Q: The target here is a PARP from the rotifer Rotaria magnacalcarata, possibly one domain of it, and the binder is a 70-residue minibinder. How does the starting design sit?
Target: MPRTECRYGKHCWRLDDDHWQKYNHNGRLSQKIVYLFHGTRCSSADSILAHGLNPSTEGRLGPGIYLTTRKAARWVAEHRGNGEMWCVFEVEVDLGHEKVLDGEQDDKRGTWRHEGFHSCRTTHPTWDNVTPKPFPEWCVCNAANCKIVGMVQSGHIVRPGFVHNFNKQIAVASN
Starting binder: DDEIDIRFEHDYSDPSKLGPIIRQLQRILLQLQRALARATDPRVRAALRRLIRDVQSLIQYAQRRLRRER

The predicted pose of the binder on its target:
């Protein structure tokens, strides 16, 4: 017996379980389709564009794909670039059943994935020398729930020693 | 320090900026290729090759985006 399609389909904003149980949403399972961001070094960009994100084996919320807001991803990308080129990707994420953690409780950070949740969200504390303030972080277990929309930003941070050595090498070149 | 390239950042979200971004990246690529042709230090050569590869990838990405926006 097919359920009636919700008029908003995959873009439905309703949050109540009763509604989602009552109506089909064009294959979407929950309200938790969101757009989040991943910052990394550009040497990873071709792989990410071709094959998607690979789950990290480590992280504050355990193994998975780590995502955040655009602004925080920019801070993280710049840090991960470490003086080389960095980039920020926009990611369409089906969060499914999301576990929300208040604060930094270690035990629950290791167990949420075994309790039927597909994603986890918490507040990452200020990352000393990387971010100016705390920022939200999401961990998503399954890469199939993350689709790369595209690269939204890239950049290069100044490396004081590299430019100097590069200029000296050019100046010494013969003929 | 006195040779510091302050920073360049490109925002691919605005399609009207993709043409200018491609042109800037192409100029950077040419400069890097010329530098590689003259470089002898293996560390400098390796760093230049990494930069060239990354710039080429960004050019290709921006070109694909520009085609999709037409």
């Amino acid at each position: 017996m097919p359920r009636t399609e919700c008029r908003y389909g995959k873009h439905c904003w309703r949050l109540d379980d009763d509604h989602w149980q009552k109506y089909n949403h064009n294959g979407r399972l929950s309200q938790k389709i969101v757009y989040l961001f991943h910052g990394t070094r550009c040497s990873s960009a071709d792989s990410i564009l071709a094959h998607g994100l690979n789950p990290s084996t480590e992280g504050r919320l355990g193994p998975g794909i780590y995502l955040t807001t655009r602004k925080a991803a920019r801070w993280v990308a710049e840090h991960r670039g470490n003086g080389e080129m960095w980039c920020v990707f926009e990611v369409e994420v089906d969060l499914g059943h999301e576990k929300v953690l208040d604060g930094e409780q270690d035990d629950k950070r290791g167990t949420w994935r075994h309790e039927g949740f597909h994603s986890c969200r918490t507040t990452h504390p200020t990352w000393d020398n990387v971010t100016p303030k705390p920022f939200p972080e999401w961990c998503v277990c399954n890469a199939a729930n993350c689709k790369i929309v595209g690269m939204v930003q890239s950049g290069h941070i100044v490396r004081p020693g590299f430019v100097h050595n590069f200029n000296k090498q050019i100046a010494v070149a013969s003929n | 320090d006195d040779e510091i390239d302050i920073r360049f950042e490109h925002d691919y979200s605005d399609p009207s900026k993709l043409g200018p971004i491609i042109r800037q990246l192409q100029r950077i690529l040419l400069q890097l290729q010329r530098a590689l042709a003259r470089a002898t230090d293996p560390r400098v050569r390796a760093a230049l090759r990494r930069l060239i590869r990354d710039v080429q990838s960004l050019i290709q990405y921006a070109q694909r985006r520009l085609r999709r926006e037409r």

A: Every pose and every binding effect discussed here is computed from modelled structures, not measured. In the model, the binder's first strand runs along a target strand, with backbone hydrogen bonds from Phe8 to the target's His156 and from His10 to Ser154. Tyr12 continues the pairing at Val152. Between them, Glu9 and Asp11 form salt bridges with the target's Arg74 and Arg70. The binder's second helix covers Met85 and Met151 with Leu58, Tyr61 and their neighbours.

Q: The first round brings S57F, on that second helix. Ser57 hydrogen-bonds to the target's Asp46. What does a large aromatic ring do there?

A: It is expected to be a much stronger binder, so S57F is carried forward into the parent. Phe57 gives up the hydrogen bond but lies against Ala45, Asp46, Leu49 and Met151. The likely reason is greater nonpolar contact, though the whole pose also shifts, and Glu3 and Ile4 now reach Asn167.

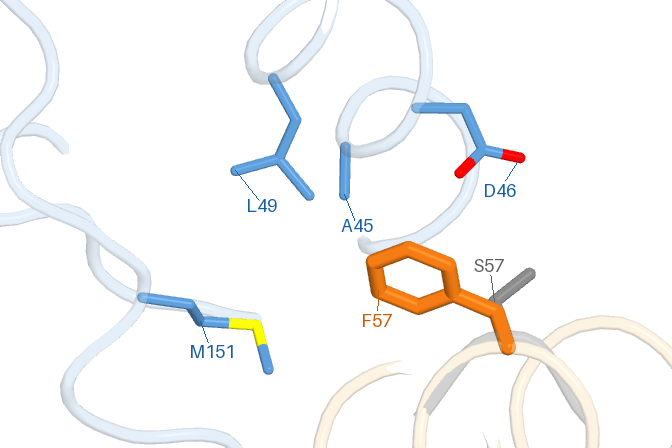
S57F, with the old side chain in gray, the new one in orange and the target's Ala45, Asp46, Leu49 and Met151 in blue. In every panel, a dashed line is a polar contact in that particular model; the text goes by what most predictions agree on, which may be fewer bonds.

Q: Next come Y12L and D41T together. Tyr12 touches Met151, Val152, Gln153 and Ser154, with a backbone pairing to Val152 and a hydrogen bond to Ser154. Asp41 only grazes Gln169.

A: The pair is a poorer predicted binder, and the parent stays. Leu12 keeps the backbone pairing but loses Gln153 and Ser154, while Thr41 makes no lasting contact. Leucine has no hydroxyl or ring, which may explain part of the loss, but the two mutations are not separated.

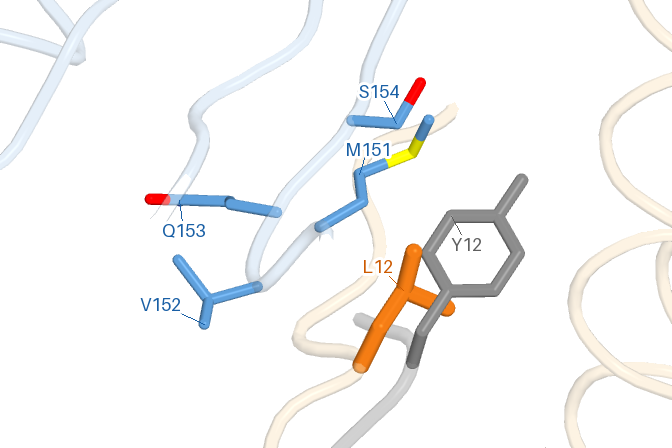
Y12L beside the target's Met151, Val152, Gln153 and Ser154.

Q: What about D54F with R68A? Asp54 sits against Cys42 and Met85, uncomfortably near the like-charged Glu84. Arg68 touches nothing steadily.

A: The predicted effect is negative, so neither is kept. Phe54 meets the same two residues and removes the like charge, yet that brings no predicted benefit. Contacts from Glu3 and Ile4 to Asn167, and from Ile6 to His156, disappear; why they do is not clear from the model.

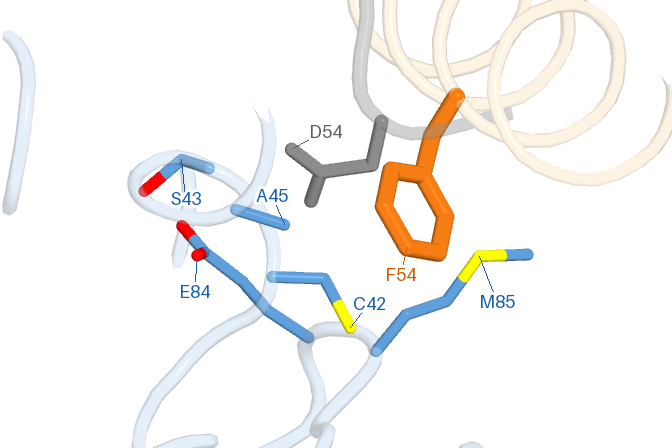
D54F near the target's Cys42, Ser43, Ala45, Glu84 and Met85.

Q: Now E9Q and Y61I. Glu9 holds a salt bridge with Arg74, touches Trp86 and hydrogen-bonds to Gln153. Tyr61 touches Leu49 and Met151 and hydrogen-bonds to the backbone of Met151.

A: A large predicted loss. The model finds no placement it trusts, so there are no new contacts to read. Gln9 lacks the negative charge that pairs with Arg74, and Ile61 lacks a hydroxyl; either could matter.

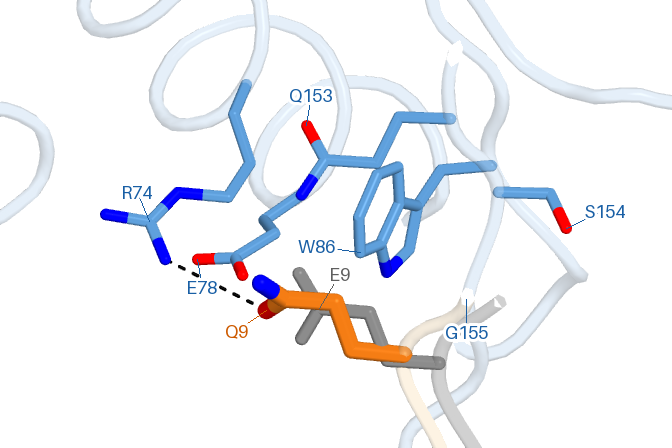
E9Q near the target's Arg74, Glu78, Trp86, Gln153, Ser154 and Gly155.

Q: Does a gentler change at 61 fare differently? This round pairs Y61F with R53A, where Arg53 just brushes Ser43.

A: The variant is expected to be a weaker binder than the parent. Phe61 still rests on Leu49 and Met151 but loses the hydrogen bond to Met151's backbone, a plausible cost of removing the hydroxyl. Ala53 loses the faint touch on Ser43, so the blame cannot be assigned.

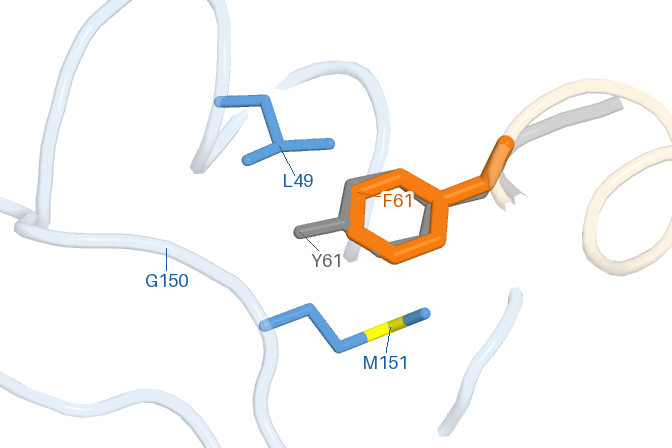
Y61F beside the target's Leu49, Gly150 and Met151.

Q: And L51R with Y61M? Leu51 lies on Met85 and His156, with the acidic Glu84 close by.

A: This is predicted to be damaging. Arg51 does gain a salt bridge with Glu84 and keeps both old neighbours, while Met61 keeps its nonpolar contacts without the hydrogen bond. Phe57 also loses Met151. The new salt bridge evidently does not make up for the rest.

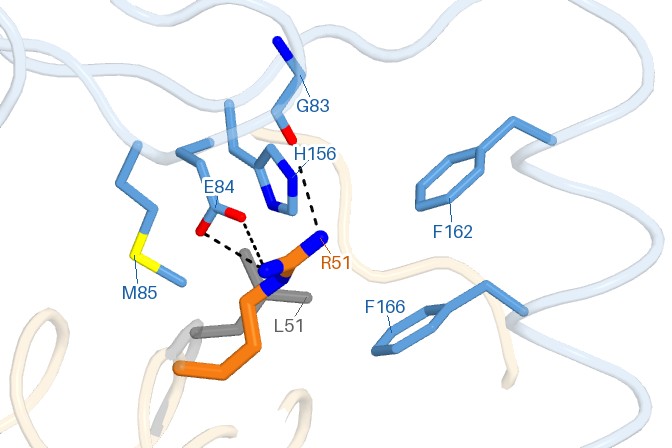
L51R among the target's Gly83, Glu84, Met85, His156, Phe162 and Phe166.

Q: Y61F returns, this time with A47S. Ala47 touches Phe162.

A: Again a predicted loss, and the parent is unchanged. Ser47 still touches Phe162, and Phe61 again lacks the hydrogen bond to Met151. That missing bond is the clearest difference, though the serine's added polarity beside a phenylalanine may contribute.

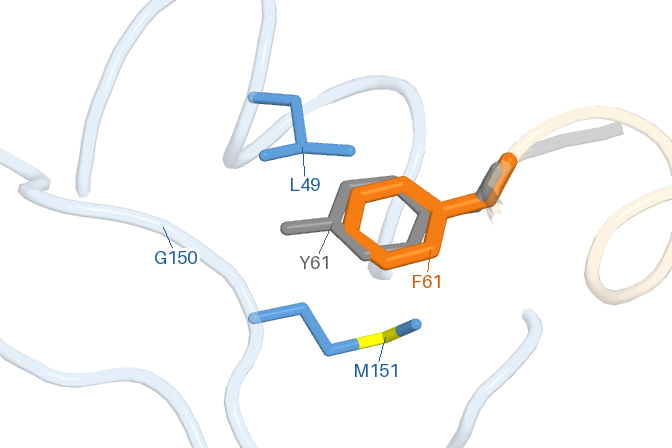
Y61F, in the variant that also carries A47S, beside the target's Leu49, Gly150 and Met151.

Q: Next, E9K and R38F. Glu9 has the contacts already described, and Arg38 lightly touches Gln169 and Ile170.

A: As a predicted binder, the pair is far poorer. Lys9 still touches Trp86 but places a positive charge near Arg74, where repulsion probably replaces attraction. Phe38 finds no steady partner, and Ile4's backbone hydrogen bond to Asn167 is lost.

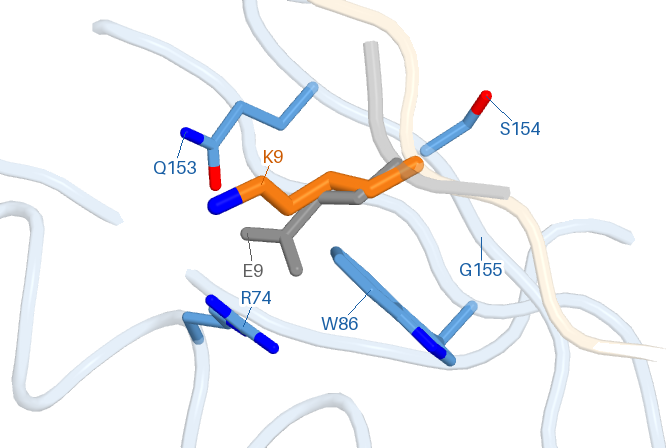
E9K near the target's Arg74, Trp86, Gln153, Ser154 and Gly155.

Q: Then R7E and A47R. Arg7 skims His156, Ile157 and Val158, while Ala47 touches Phe162.

A: Together they are predicted to be advantageous, and both join S57F in the parent. Glu7 rests on Val158. Arg47 keeps Phe162 and adds a hydrogen bond to the backbone of Gly83, made possible by its longer, polar side chain. Contacts to Asn167 are lost, and the gain cannot be divided between the two mutations.

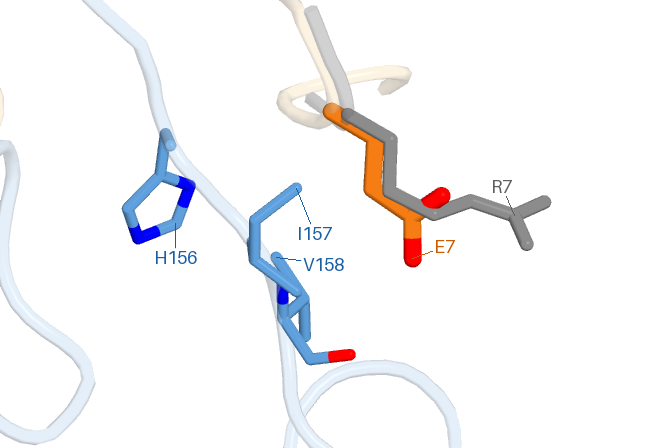
R7E near the target's His156, Ile157 and Val158.

Q: On that new parent come I4M and R53N. Ile4 touches Phe166; Arg53 brushes Ser43.

A: A predicted loss. Met4 lies loosely near Val158, Arg159, Pro160 and Phe162, and Asn53 touches nothing steadily. Ile6 trades its backbone hydrogen bond to His156 for one to Val158. Losing the firmer contact with Phe166 may hurt, but the rearrangement leaves the cause open.

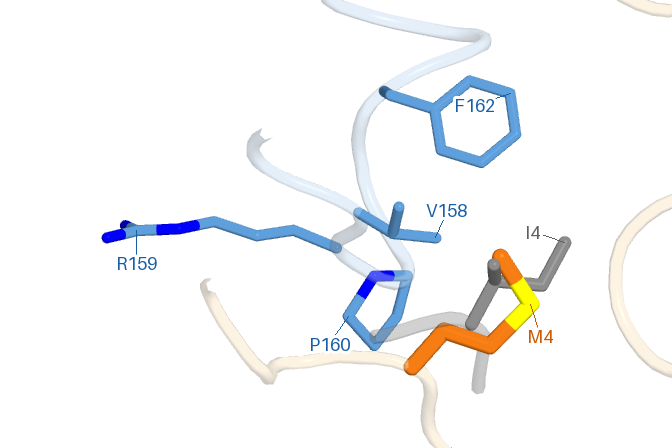
I4M near the target's Val158, Arg159, Pro160 and Phe162, with the old binder laid onto the new pose.

Q: How do H10Y and Y61R do? His10 contributes its backbone pairing with Ser154, and Tyr61 its usual contacts with Leu49 and Met151.

A: They are expected to make a much weaker binder. No trustworthy placement emerges, so the contacts cannot say why. A charged arginine replacing an aromatic ring beside Leu49 and Met151 is a reasonable suspect, but H10Y is not cleared.

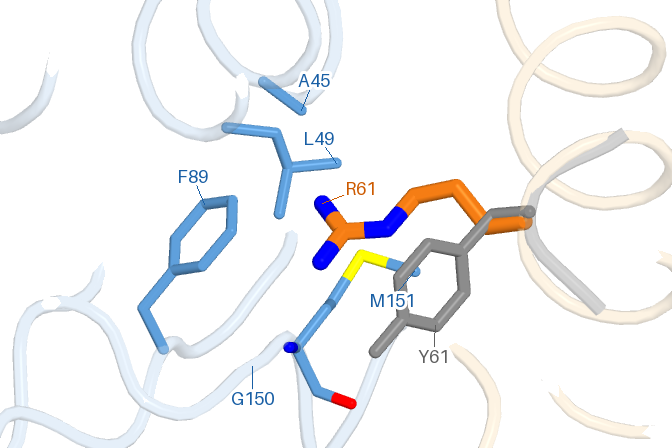
Y61R near the target's Ala45, Leu49, Phe89, Gly150 and Met151, with the variant laid onto the earlier design's pose.

Q: Two strand neighbours change next: F8K and E9N. Phe8 touches Met85, Gly155 and His156 and pairs with His156 through its backbone. Glu9 still bridges to Arg74.

A: The predicted effect is strongly negative. Lys8 keeps the backbone pairing and His156 but loses Met85 and Gly155. Asn9 hydrogen-bonds to Arg74 without a salt bridge, and no longer touches Trp86. The pose shifts too. Lost nonpolar contact and lost charge pairing both fit the result.

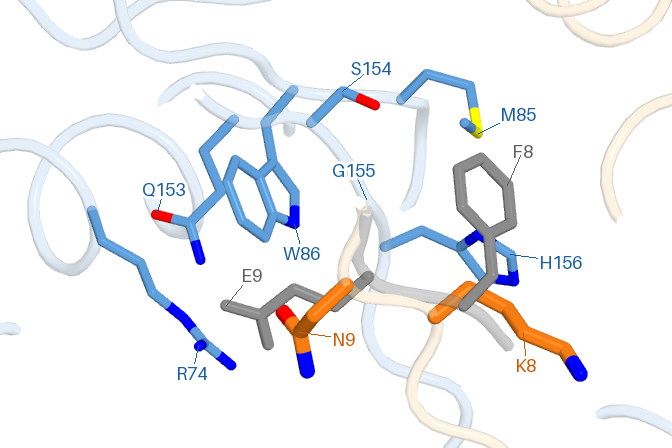
F8K and E9N near the target's Arg74, Met85, Trp86, Gln153, Ser154, Gly155 and His156.

Q: R47H comes alone. Arg47 hydrogen-bonds to Gly83's backbone and touches Phe162.

A: Histidine is a poorer predicted binder here, so arginine stays. His47 keeps Phe162 but not the bond to Gly83, probably because its side chain is shorter. A new hydrogen bond from Ser13 to Arg70 does not rescue it.

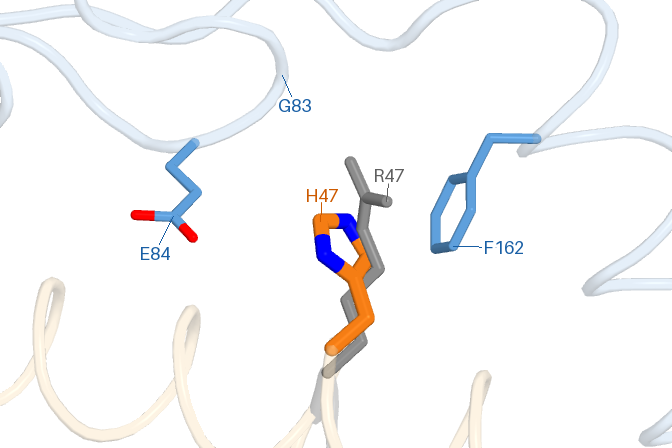
R47H near the target's Gly83, Glu84 and Phe162.

Q: R38W and Y61L? Arg38 grazes Ile170 and Ala173, and Tyr61 is as before.

A: Another large predicted loss, again without a pose the model trusts. Leu61 cannot make the tyrosine's hydrogen bond, but the contacts cannot show whether that or the new tryptophan matters more.

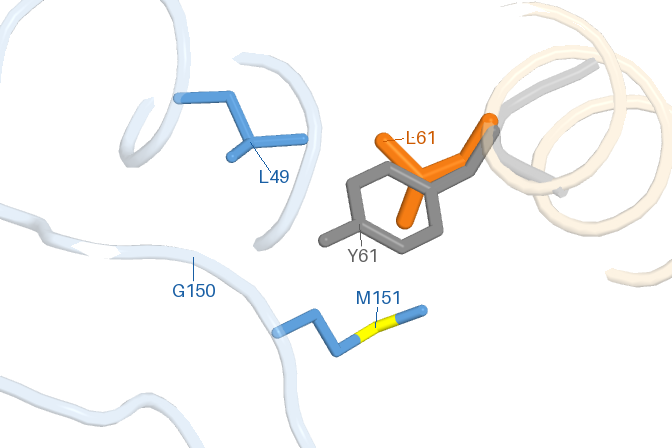
Y61L near the target's Leu49, Gly150 and Met151, with the variant laid onto the earlier design's pose.

Q: F57H tests the helix position alone. Phe57 now touches Cys42, Ala45, Asp46, Leu49 and Met151.

A: It is predicted to be badly damaging. His57 hydrogen-bonds to Asp46 but touches nothing else there. A smaller, more polar ring seems to forfeit the nonpolar contact.

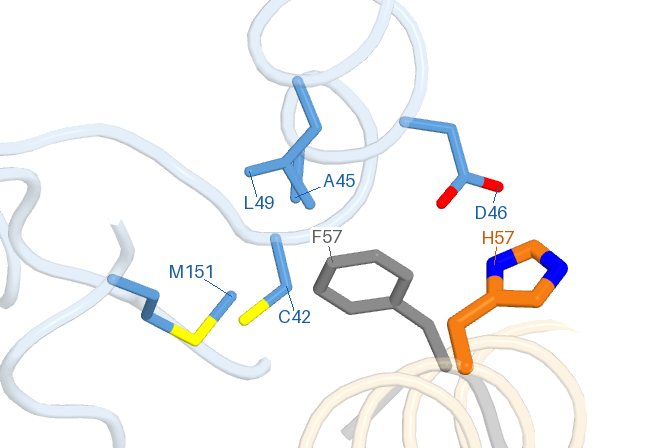
F57H among the target's Cys42, Ala45, Asp46, Leu49 and Met151.

Q: E9K again, now with D11E. Asp11 forms a salt bridge with Arg70.

A: The pair is expected to bind far more weakly. Glu11 keeps the salt bridge and adds a hydrogen bond to Gln153, but Lys9 once more sets like charge near Arg74, the likelier problem. Val55 also loses Met85.

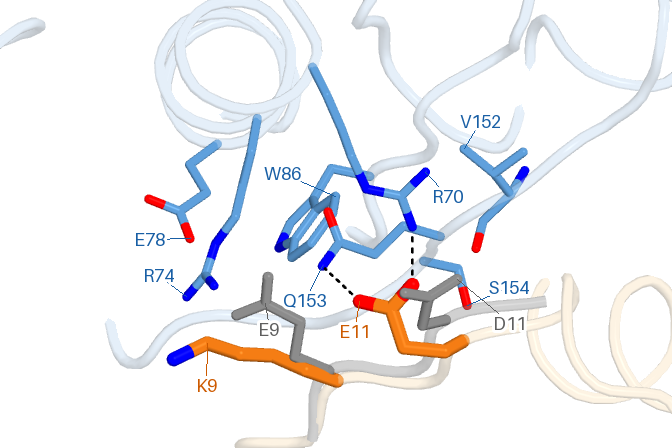
E9K and D11E near the target's Arg70, Arg74, Glu78, Trp86, Val152, Gln153 and Ser154.

Q: Is F57Y, which keeps the ring and adds a hydroxyl, any easier on position 57?

A: No; a large loss is predicted. Tyr57 still touches Cys42, Ala45 and Asp46 but not Leu49 or Met151. The added polar group may suit this largely nonpolar site poorly.

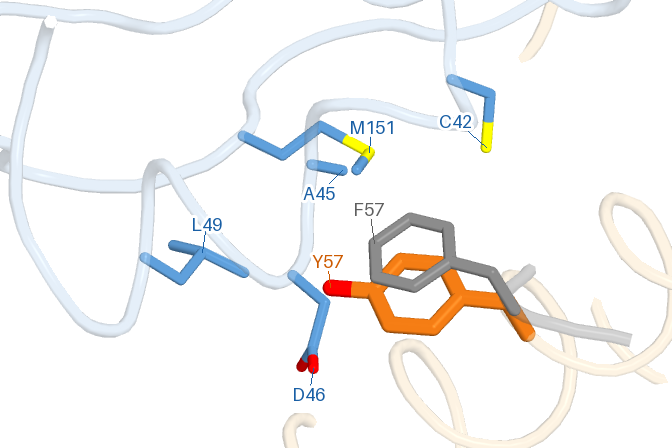
F57Y among the target's Cys42, Ala45, Asp46, Leu49 and Met151.

Q: And D5P with H10F? Asp5 has no steady contact, and His10 has only its backbone pairing with Ser154.

A: This is a better predicted binder, and both mutations enter the parent. Pro5 still touches nothing, and Phe10 simply keeps the backbone pairing. Elsewhere, Glu7 hydrogen-bonds to Val158's backbone and Ser13 to Arg70, while Leu51 and Val55 lose Met85. The contacts do not clearly explain the gain.

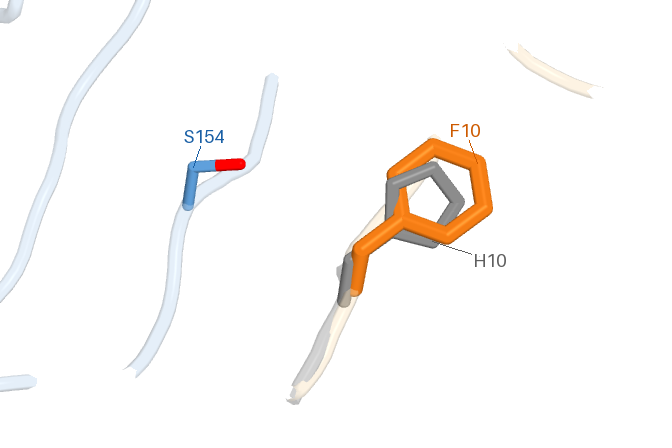
H10F beside the target's Ser154.

Q: Which design finishes best?

A: The one from that last round, carrying S57F, R7E, A47R, D5P and H10F. It is predicted to bind far more strongly than the start. In its modelled pose, Arg47 and Arg50 both form salt bridges with the target's Glu84.
Final binder: DDEIPIEFEFDYSDPSKLGPIIRQLQRILLQLQRALARATDPRVRARLRRLIRDVQFLIQYAQRRLRRER

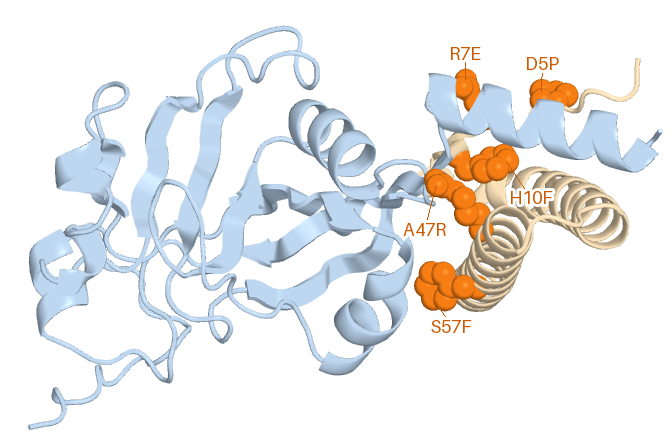
The whole final complex, with the target in pale blue, the binder in pale orange and the side chains that differ from the start as orange spheres.

Q: So what does this target want from a binder?

A: The predictions favor phenylalanine at 57, against Cys42, Ala45, Leu49 and Met151. This is the best-supported lesson, since serine, histidine and tyrosine each compared worse in single changes. They also favor an acid at 9 facing Arg74: glutamine, asparagine and lysine all came with large losses, though always alongside another mutation. Lysine there is best avoided, as is any other positive charge.

Tyrosine at 61 looks worth keeping for its nonpolar contact plus its hydrogen bond to Met151. Phenylalanine, isoleucine, methionine, leucine and arginine all appeared in poorer variants, but never alone. Tyr12 and Phe8 deserve similar, equally provisional, care. At 47, arginine is favored over histidine directly; its advantage over alanine came together with R7E.

Finally, a new contact is not enough by itself. Arg51 gained a salt bridge and His57 kept a hydrogen bond, yet both variants were predicted to be weaker. The predictions favor keeping the strand pairing and the nonpolar helix contacts first, then adding polar contacts around them.